Designing an antibody against an XRE family regulator

The starting design is an antibody Fv, with a heavy chain (HC) and a light chain (LC), set against an XRE family transcriptional regulator from Hyphomicrobiales, possibly just one domain of it. All structures and outcomes here are computed predictions, untested by experiment.

Target: MTPEQCRAARGWLDWSQDNLASAAHVSLSTVRDFEKSRHVPIANNLAAMEAALEMQGIVFVDDGGTYGITYAKPEKEQGALDGIN

Starting design: VH: EVQLVESGGGVVQPGRSLRLSCAASGFTFSSYQMHWVRQAPGKGLEWVAVILLNGRYKYYADSVKGRFTISRDNSKSTLYLQMNNLRAEDTAVYYCARIELFYSPSSGGIIVYGSYWGQGTLVTVSS VL: QSVLTQPPSVSAAPGQKVTISCSGSSSIVNIDTVSWYQQLPGTAPKLLIYDSSKRASGIPDRFSGSKSGTSATLGITGLQTGDEADYYCGTPTINPIYLVFGGGTKLTVL

Predicted structure:
């Protein structure tokens, strides 16, 4: 996940930096400094930030010079047939 | 419907290796983190490992760290667990699970929103 | 390594009410949500309660959940012989990503 992808993912979800910090259990300054390209978080923090966005349905694309995000709406009920396809 | 089918369980001697597979269907596999959870006979549930959507991030319980490797092939909708240097304590039913985590603004935290489990595969480590 | 403590067993007669507790250890400072799972004999676990108090789809309202601080409770009223199962509380973490289960509670319906 790049700073650009992180900002795009938050934009899609309509999340503030504080929302991401709360969801990932990281400090607000960790999110802010990452997105400003001031500091790369430690591996656990970066993974938690990425996981928090992925939990909401964000998929990060890093393929052959194509970079971005996609969104797949998550399933939210156990025992219900999910959106098969 | 969501289906998860584990395979590759069996009886092995201590110190040997075994690879578990989980075939997933009925959902977009690449959009979900996947888990392994085990249960020793007559015991409780023990979380084993998780792998994130593209396989970049993997996490393990301390009891298996350094011996087990979780992996996924999104093109085949298949989850794997490579188990090396097996011990008697690893004897359990191993479940493949899609455990849905979601940030709830109203709760202010991460919730388990849904979970789907396979039937499990038995691994017995015995001399 | 359960950091969630449950009673090992509870029992009650058909038609009665039972509660099952789940308590966090001091190391779980940010546990705000609890999920509950039913495991019938010989089957995989099934989600009953999520977000501490919400019933999963298809779960009857005689199952209820509540949370106060680092403690959670599963309530089951109108007990049926088919409710005889193991019950687990669980909580997710994210940094690092980890799923924590309680030790489990065996419910016997006498």
């Amino acid at each position: 996940m790049t700073p650009e992808q992180c900002r795009a993912a938050r934009g899609w979800l309509d999340w503030s930096q504080d929302n991401l910090a709360s969801a990932a259990h990281v400090s607000l300054s960790t999110v802010r400094d990452f997105e400003k390209s001031r500091h790369v978080p430690i591996a656990n923090n970066l993974a938690a930030m990425e996981a928090a966005l992925e939990m909401q349905g964000i998929v990060f694309v890093d393929d052959g010079g194509t970079y971005g995000i996609t969104y797949a709406k998550p399933e939210k009920e156990q025992g219900a047939l999910d959106g098969i396809n | 419907e969501v289906q998860l089918v584990e395979s590759g369980g069996g009886v092995v001697q201590p110190g040997r290796s075994l690879r578990l597979s989980c075939a997933a269907s009925g959902f977009t596999f690449s959009s979900y983190q996947m888990h392994w959870v085990r249960q020793a006979p007559g015991k409780g549930l023990e979380w084993v490992a998780v792998i994130l959507l593209n396989g970049r991030y993997k996490y393990y319980a301390d009891s298996v760290k350094g011996r087990f490797t979780i992996s996924r092939d999104n093109s085949k909708s298949t989850l794997y667990l490579q188990m090396n240097n097996l011990r008697a304590e690893d004897t359990a039913v191993y479940y493949c699970a899609r455990i849905e985590l979601f940030y709830s603004p109203s709760s202010g935290g991460i919730i388990v929103y849904g979970s789907y489990w396979g039937q499990g595969t038995l691994v017995t480590v015995s001399s | 390594q359960s950091v969630l403590t449950q009673p090992p067993s509870v029992s009650a007669a058909p038609g009665q009410k039972v509660t099952i507790s789940c308590s966090g250890s001091s190391s779980i400072v940010n546990i705000d949500t609890v999920s509950w799972y039913q495991q019938l004999p010989g089957t995989a676990p099934k989600l009953l309660i999520y977000d501490s108090s919400k019933r999963a789809s298809g779960i009857p309202d005689r199952f209820s959940g509540s949370k106060s601080g680092t403690s959670a409770t599963l309530g089951i009223t109108g007990l049926q012989t088919g409710d005889e199962a193991d019950y687990y509380c669980g909580t997710p973490t994210i940094n690092p990503i980890y799923l924590v289960f309680g030790g489990g509670t065996k419910l016997t319906v006498l």

Numbering is sequential along each chain, and residues without an HC or LC label are the target's. HC CDR2 and LC CDR3 lie against the helix carrying Glu50, Ala51, Glu54 and Met55. HC CDR3 reaches Trp15, Ala23 and Gln56, and joins HC CDR1 in touching the loop around Glu75. Each step edits the parent sequence, the best design so far.

Step 1. Is the HC R56K/Y113K variant worse at binding than the parent sequence? Prediction: no, it's better. HC Lys56 keeps arginine's salt bridge to Glu50. HC Lys113 gives up tyrosine's contacts with Lys76 and Glu77, and the pose shifts. These contacts don't explain the gain. Both edits carry forward.

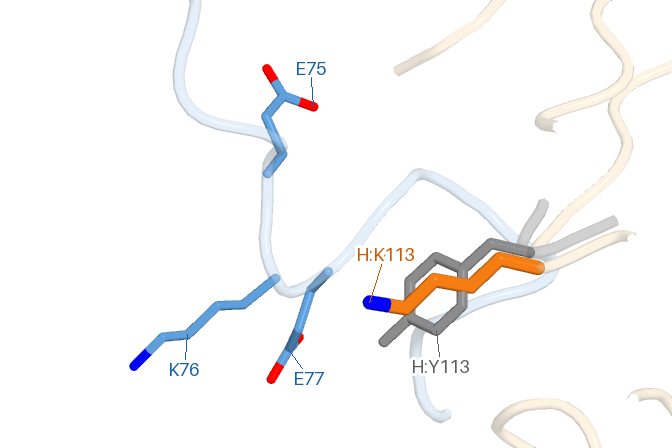
HC Y113K near Glu75, Lys76 and Glu77, with the old side chain gray, the new one orange and target residues blue. In every panel, a dashed line is a polar contact in that particular model; the text counts only contacts that most of the models share.

Step 2. Will the target be bound less tightly after HC Y103F/LC D32G? Prediction: no, about as tightly. HC Phe103 keeps the packing on Trp15, Ser22 and Ala23 and the backbone hydrogen bond to Gln56, adding Asn19, so the hydroxyl seems dispensable. LC position 32 has no steady contact either way. The parent sequence stays.

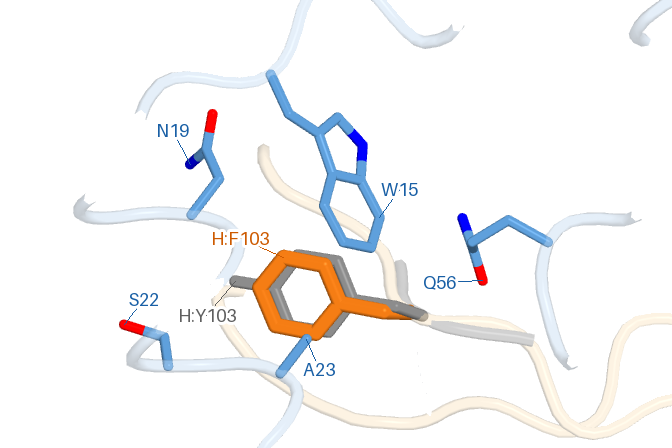
HC Y103F with Trp15, Asn19, Ser22, Ala23 and Gln56.

Step 3. Consider HC L53W/R98Q. Does it raise, lower or preserve binding? Prediction: it lowers it greatly. No reliable pose emerges. HC Leu53 rested on Glu54, where tryptophan may fit poorly, though losing the charge of HC Arg98, which had no steady contact, could also matter.

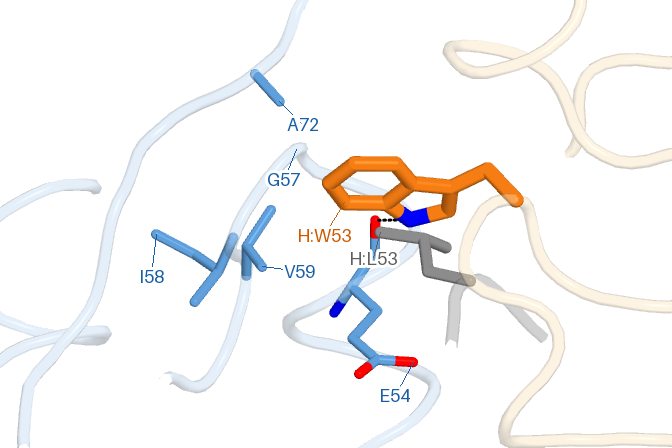
HC L53W near Glu54, Gly57, Ile58, Val59 and Ala72.

Step 4. Does HC L53F/Y116L/LC N95D bind worse than the parent sequence? Prediction: yes, far worse. The antibody cannot be placed with confidence. Three contacts change together: HC Leu53 on Glu54, HC Tyr116 on Gln78 and Gly79, and LC Asn95, which hydrogen-bonded to Asn45 and the His25 backbone. Blame can't be assigned.

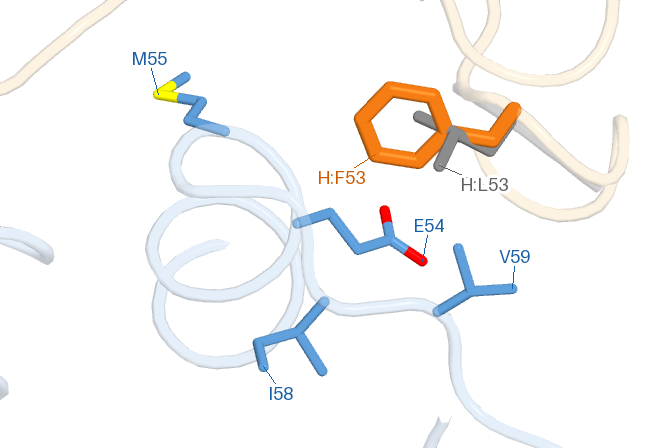
HC L53F, laid onto the earlier pose, near Glu54, Met55, Ile58 and Val59.

Step 5. Will the target be held less tightly after HC L53R/Y57K? Prediction: yes, less tightly. HC Lys57 forms salt bridges with Glu50 and Glu54, replacing a tyrosine that covered Ala47 and Glu50. HC Arg53 trades Glu54 for a hydrogen bond to the Ala72 backbone, and HC Leu52 leaves Ala51. Exposed charge pairs may not repay lost packing.

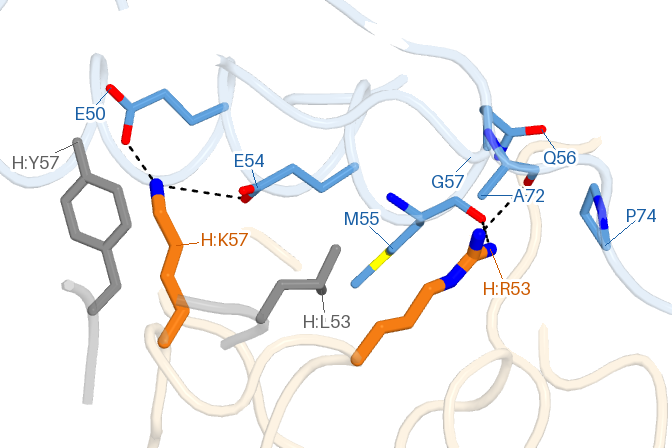
HC L53R/Y57K with Glu50, Glu54, Ala72 and nearby target residues.

Step 6. Take HC S31G/LC I94L. Does binding rise, fall or hold? Prediction: it falls. LC Ile94 lay against Ala24, His25 and Met55, whereas leucine only grazes His25. HC position 31 just brushes Ala72 either way. The lost packing is a plausible cause, but it isn't isolated.

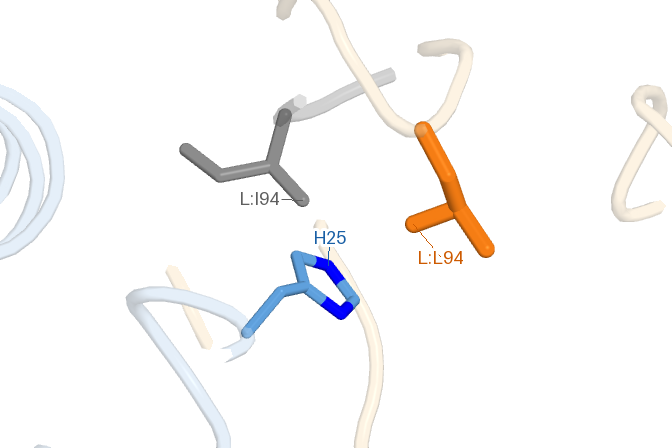
LC I94L beside His25, with the old binder laid onto the new pose.

Step 7. Is HC L53F/Y103L a weaker binder than the parent sequence? Prediction: yes, much weaker. No dependable pose is found. Leucine removes the flat ring that met Trp15, Ser22 and Ala23, but HC L53F was also present in step 4, so either edit could be responsible.

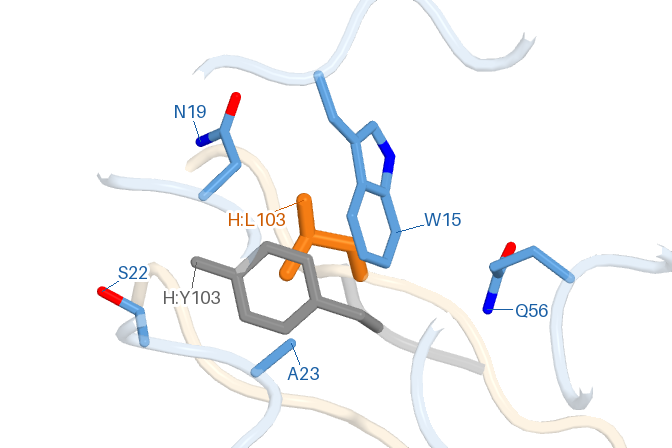
HC Y103L near Trp15, Asn19, Ser22, Ala23 and Gln56.

Step 8. Will binding loosen after HC K56R/Y57F/Y103F? Prediction: no, it's comparable. HC Arg56 still pairs with Glu50. HC Phe57 loses the hydrogen bond to Glu50 but spreads onto Ala51 and Glu54, while HC Phe103 gains Asn19 and loses the bond to Gln56. The rings appear to matter more than their hydroxyls. The parent sequence stays.

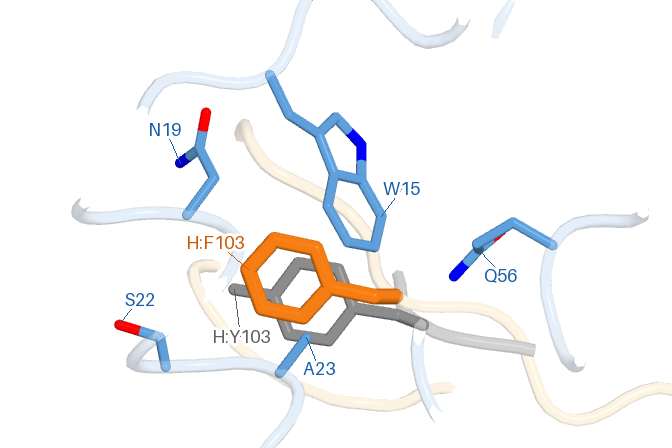
HC Y103F with Trp15, Asn19, Ser22, Ala23 and Gln56.

Step 9. Consider HC F102I/LC I94P. Does it raise, lower or preserve binding? Prediction: it lowers it. HC Ile102 hardly reaches Gln56, where phenylalanine packed, and LC Pro94 retains only His25. As the pose shifts, HC Leu101 leaves Met55 and LC Asn95 leaves Asn45 and Ala48, suggesting that both CDR3 loops sit less snugly.

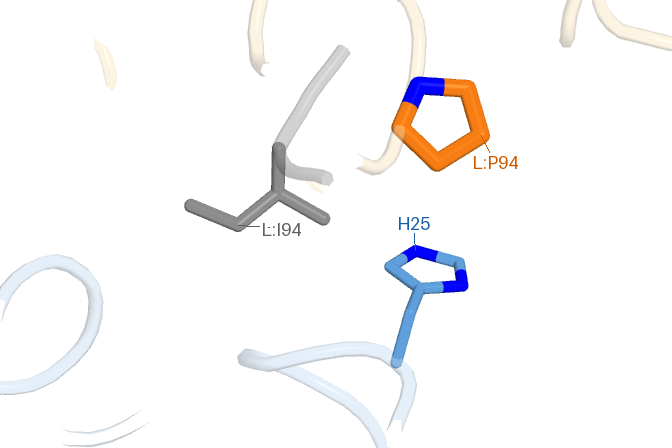
LC I94P beside His25, with the old binder laid onto the new pose.

Step 10. Is the HC L53S/LC I94P variant worse at binding than the parent sequence? Prediction: yes, far worse. Its placement is unresolved. Step 9 kept a pose with the same proline, which casts suspicion on serine, perhaps too small and polar to replace HC Leu53 against Glu54.

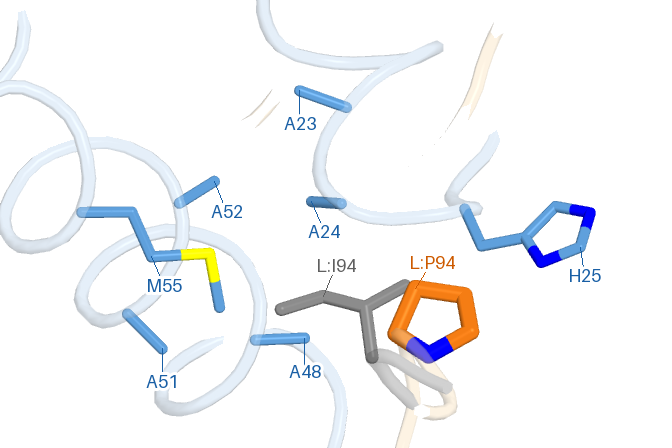
LC I94P near Ala24, His25, Met55 and neighboring target residues.

Step 11. Will the target be bound less tightly after HC S115Y/Y116L/LC N95I? Prediction: yes, much less tightly. The pose is again uncertain. Isoleucine lacks the hydrogen-bonding amide of LC Asn95, and leucine removes the HC Tyr116 ring from Gln78 and Gly79. HC Ser115 had no steady contact. As in step 4, the effects can't be separated.

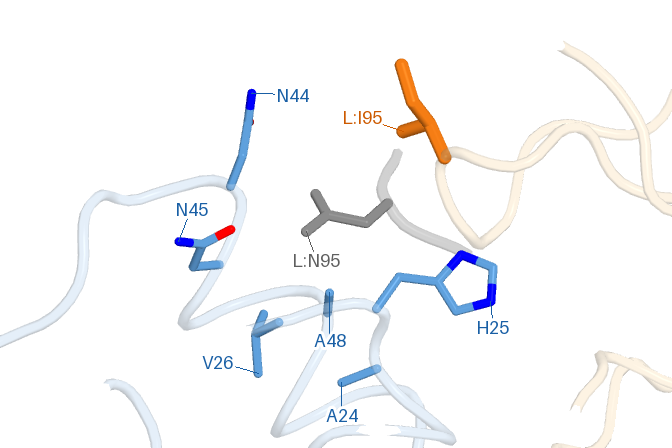
LC N95I, laid onto the earlier pose, near His25, Asn45 and Ala48.

Step 12. Take HC N54S/Y103F. Does binding rise, fall or hold? Prediction: it rises. Where asparagine made no steady contact, HC Ser54 hydrogen-bonds to Glu54 through both backbone and side chain. The pose shifts, adding a backbone bond from HC Leu53 to Glu54, though the LC loses some contacts. HC Phe103 behaves as in step 2, so serine is the likelier contributor, perhaps letting the loop approach more closely. Both edits carry forward.

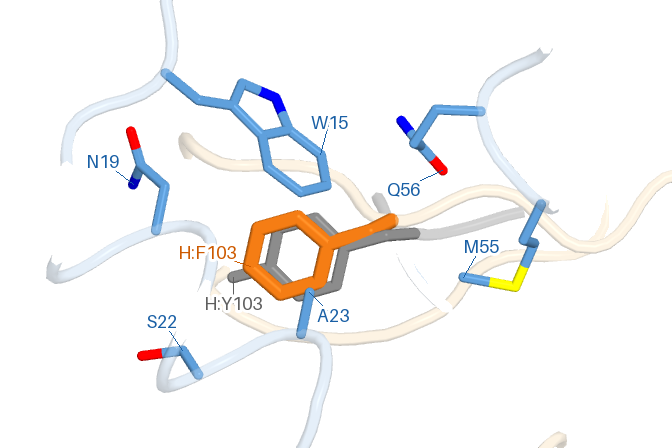
HC Y103F with Trp15, Asn19, Ser22, Ala23, Met55 and Gln56.

Step 13. Does HC S31Y/LC A56P/Y98T bind worse than the parent sequence? Prediction: no, better. HC Tyr31 lies against Ala72 and Glu75, where serine only skimmed Ala72. Neither LC position contacts the target steadily, though LC Ile94 and Ile97 gain packing on Ala24 and Ala51, respectively. The broad ring is a plausible contributor, and all three edits carry forward.

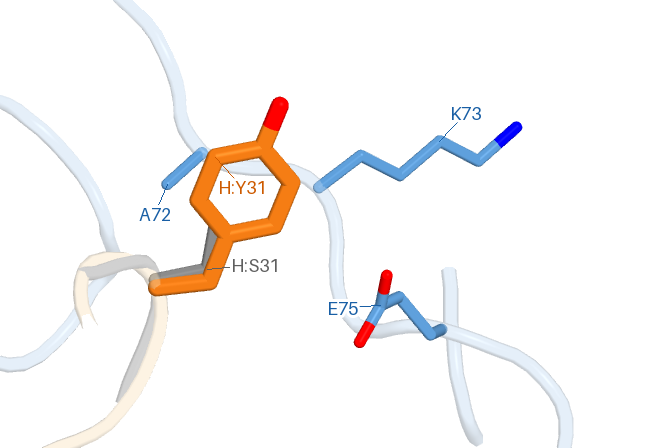
HC S31Y with Ala72, Lys73 and Glu75.

Step 14. Will binding loosen after HC Q33E/Y116F/LC S57T? Prediction: yes, it loosens. LC Thr57 gains a hydrogen bond to the Asn85 backbone, but HC Phe116 loses tyrosine's contact with Glu77. The salt bridge that HC Arg98 by now makes with Glu77 also goes. HC Glu33 still only brushes Met55, and its charge may be unwelcome near this acidic surface.

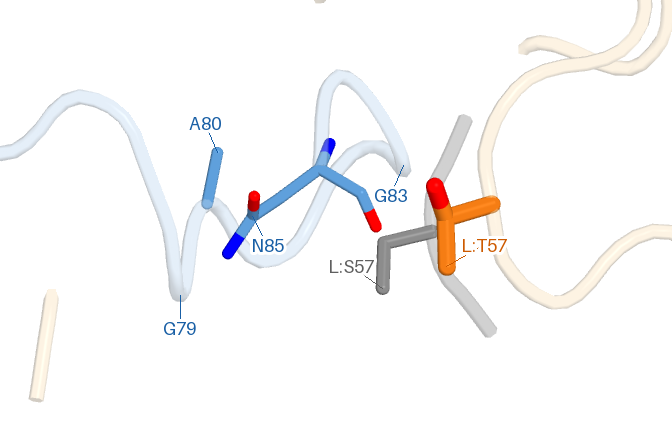
LC S57T with Gly79, Ala80, Gly83 and Asn85.

Step 15. Consider HC F27N/Y31L/F102L. Does it raise, lower or preserve binding? Prediction: it lowers it. HC Leu102 still meets Gln56, but HC Leu31 keeps only Ala72, and HC Asn27 loses a faint contact with Glu75. HC Thr28's hydrogen bonds to Glu75 and the Glu77 salt bridge disappear, suggesting a weaker hold on this loop.

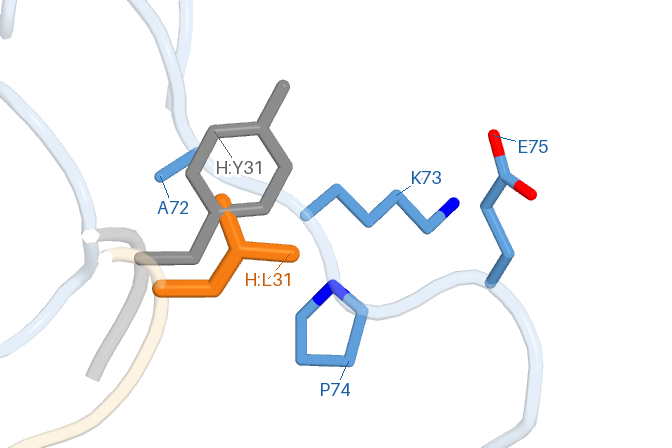
HC Y31L with Ala72, Lys73, Pro74 and Glu75.

Step 16. Is the HC Y116H/LC I94S variant worse at binding than the parent sequence? Prediction: no, they're comparable. HC His116 only skims Glu77, and LC Ser94 trades packing on Ala24 and His25 for glancing contacts. The contacts don't explain this tolerance, although LC Ile94 had already left Met55 and may matter less in this pose. The parent sequence stays.

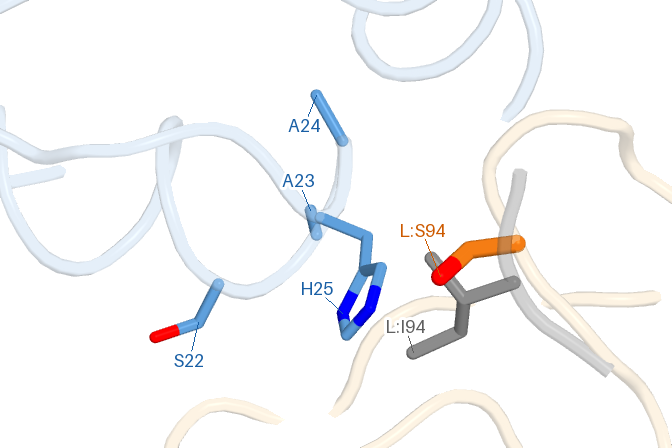
LC I94S with Ser22, Ala23, Ala24 and His25.

The best design comes from step 13 and carries HC S31Y/N54S/R56K/Y103F/Y113K and LC A56P/Y98T. It is predicted to bind far better than the start, with a confidently modelled interface.

Final design: VH: EVQLVESGGGVVQPGRSLRLSCAASGFTFSYYQMHWVRQAPGKGLEWVAVILLSGKYKYYADSVKGRFTISRDNSKSTLYLQMNNLRAEDTAVYYCARIELFFSPSSGGIIVKGSYWGQGTLVTVSS VL: QSVLTQPPSVSAAPGQKVTISCSGSSSIVNIDTVSWYQQLPGTAPKLLIYDSSKRPSGIPDRFSGSKSGTSATLGITGLQTGDEADYYCGTPTINPITLVFGGGTKLTVL

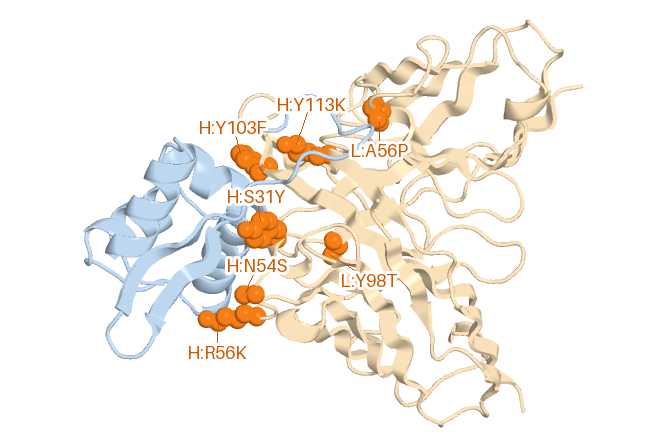
The final complex, with the target pale blue, the binder pale orange and side chains that differ from the start as orange spheres.

What does this target want? Since edits always came in groups, each preference is an inference. Along the Glu50 to Met55 helix, the predictions favor leucine at HC 53, a small hydrogen-bonding serine at HC 54 and an aromatic ring at HC 57, with either lysine or arginine at HC 56. They favor phenylalanine at HC 102 against Gln56, and either phenylalanine or tyrosine at HC 103 against Trp15 and Ala23. On the Ala72 to Glu77 loop, they favor HC Tyr31, supported by HC Thr28's hydrogen bonds and HC Arg98's salt bridge. Near Ala24 and His25, they favor keeping LC Asn95, while LC 94 accepts isoleucine or, in the final pose, serine.

The predictions argue against replacing HC Leu53, since every variant that did so fared worse. They also discourage leucine at HC 103 or 116, leucine or proline at LC 94, and trading packed side chains for charged ones simply to pair with the target's glutamates.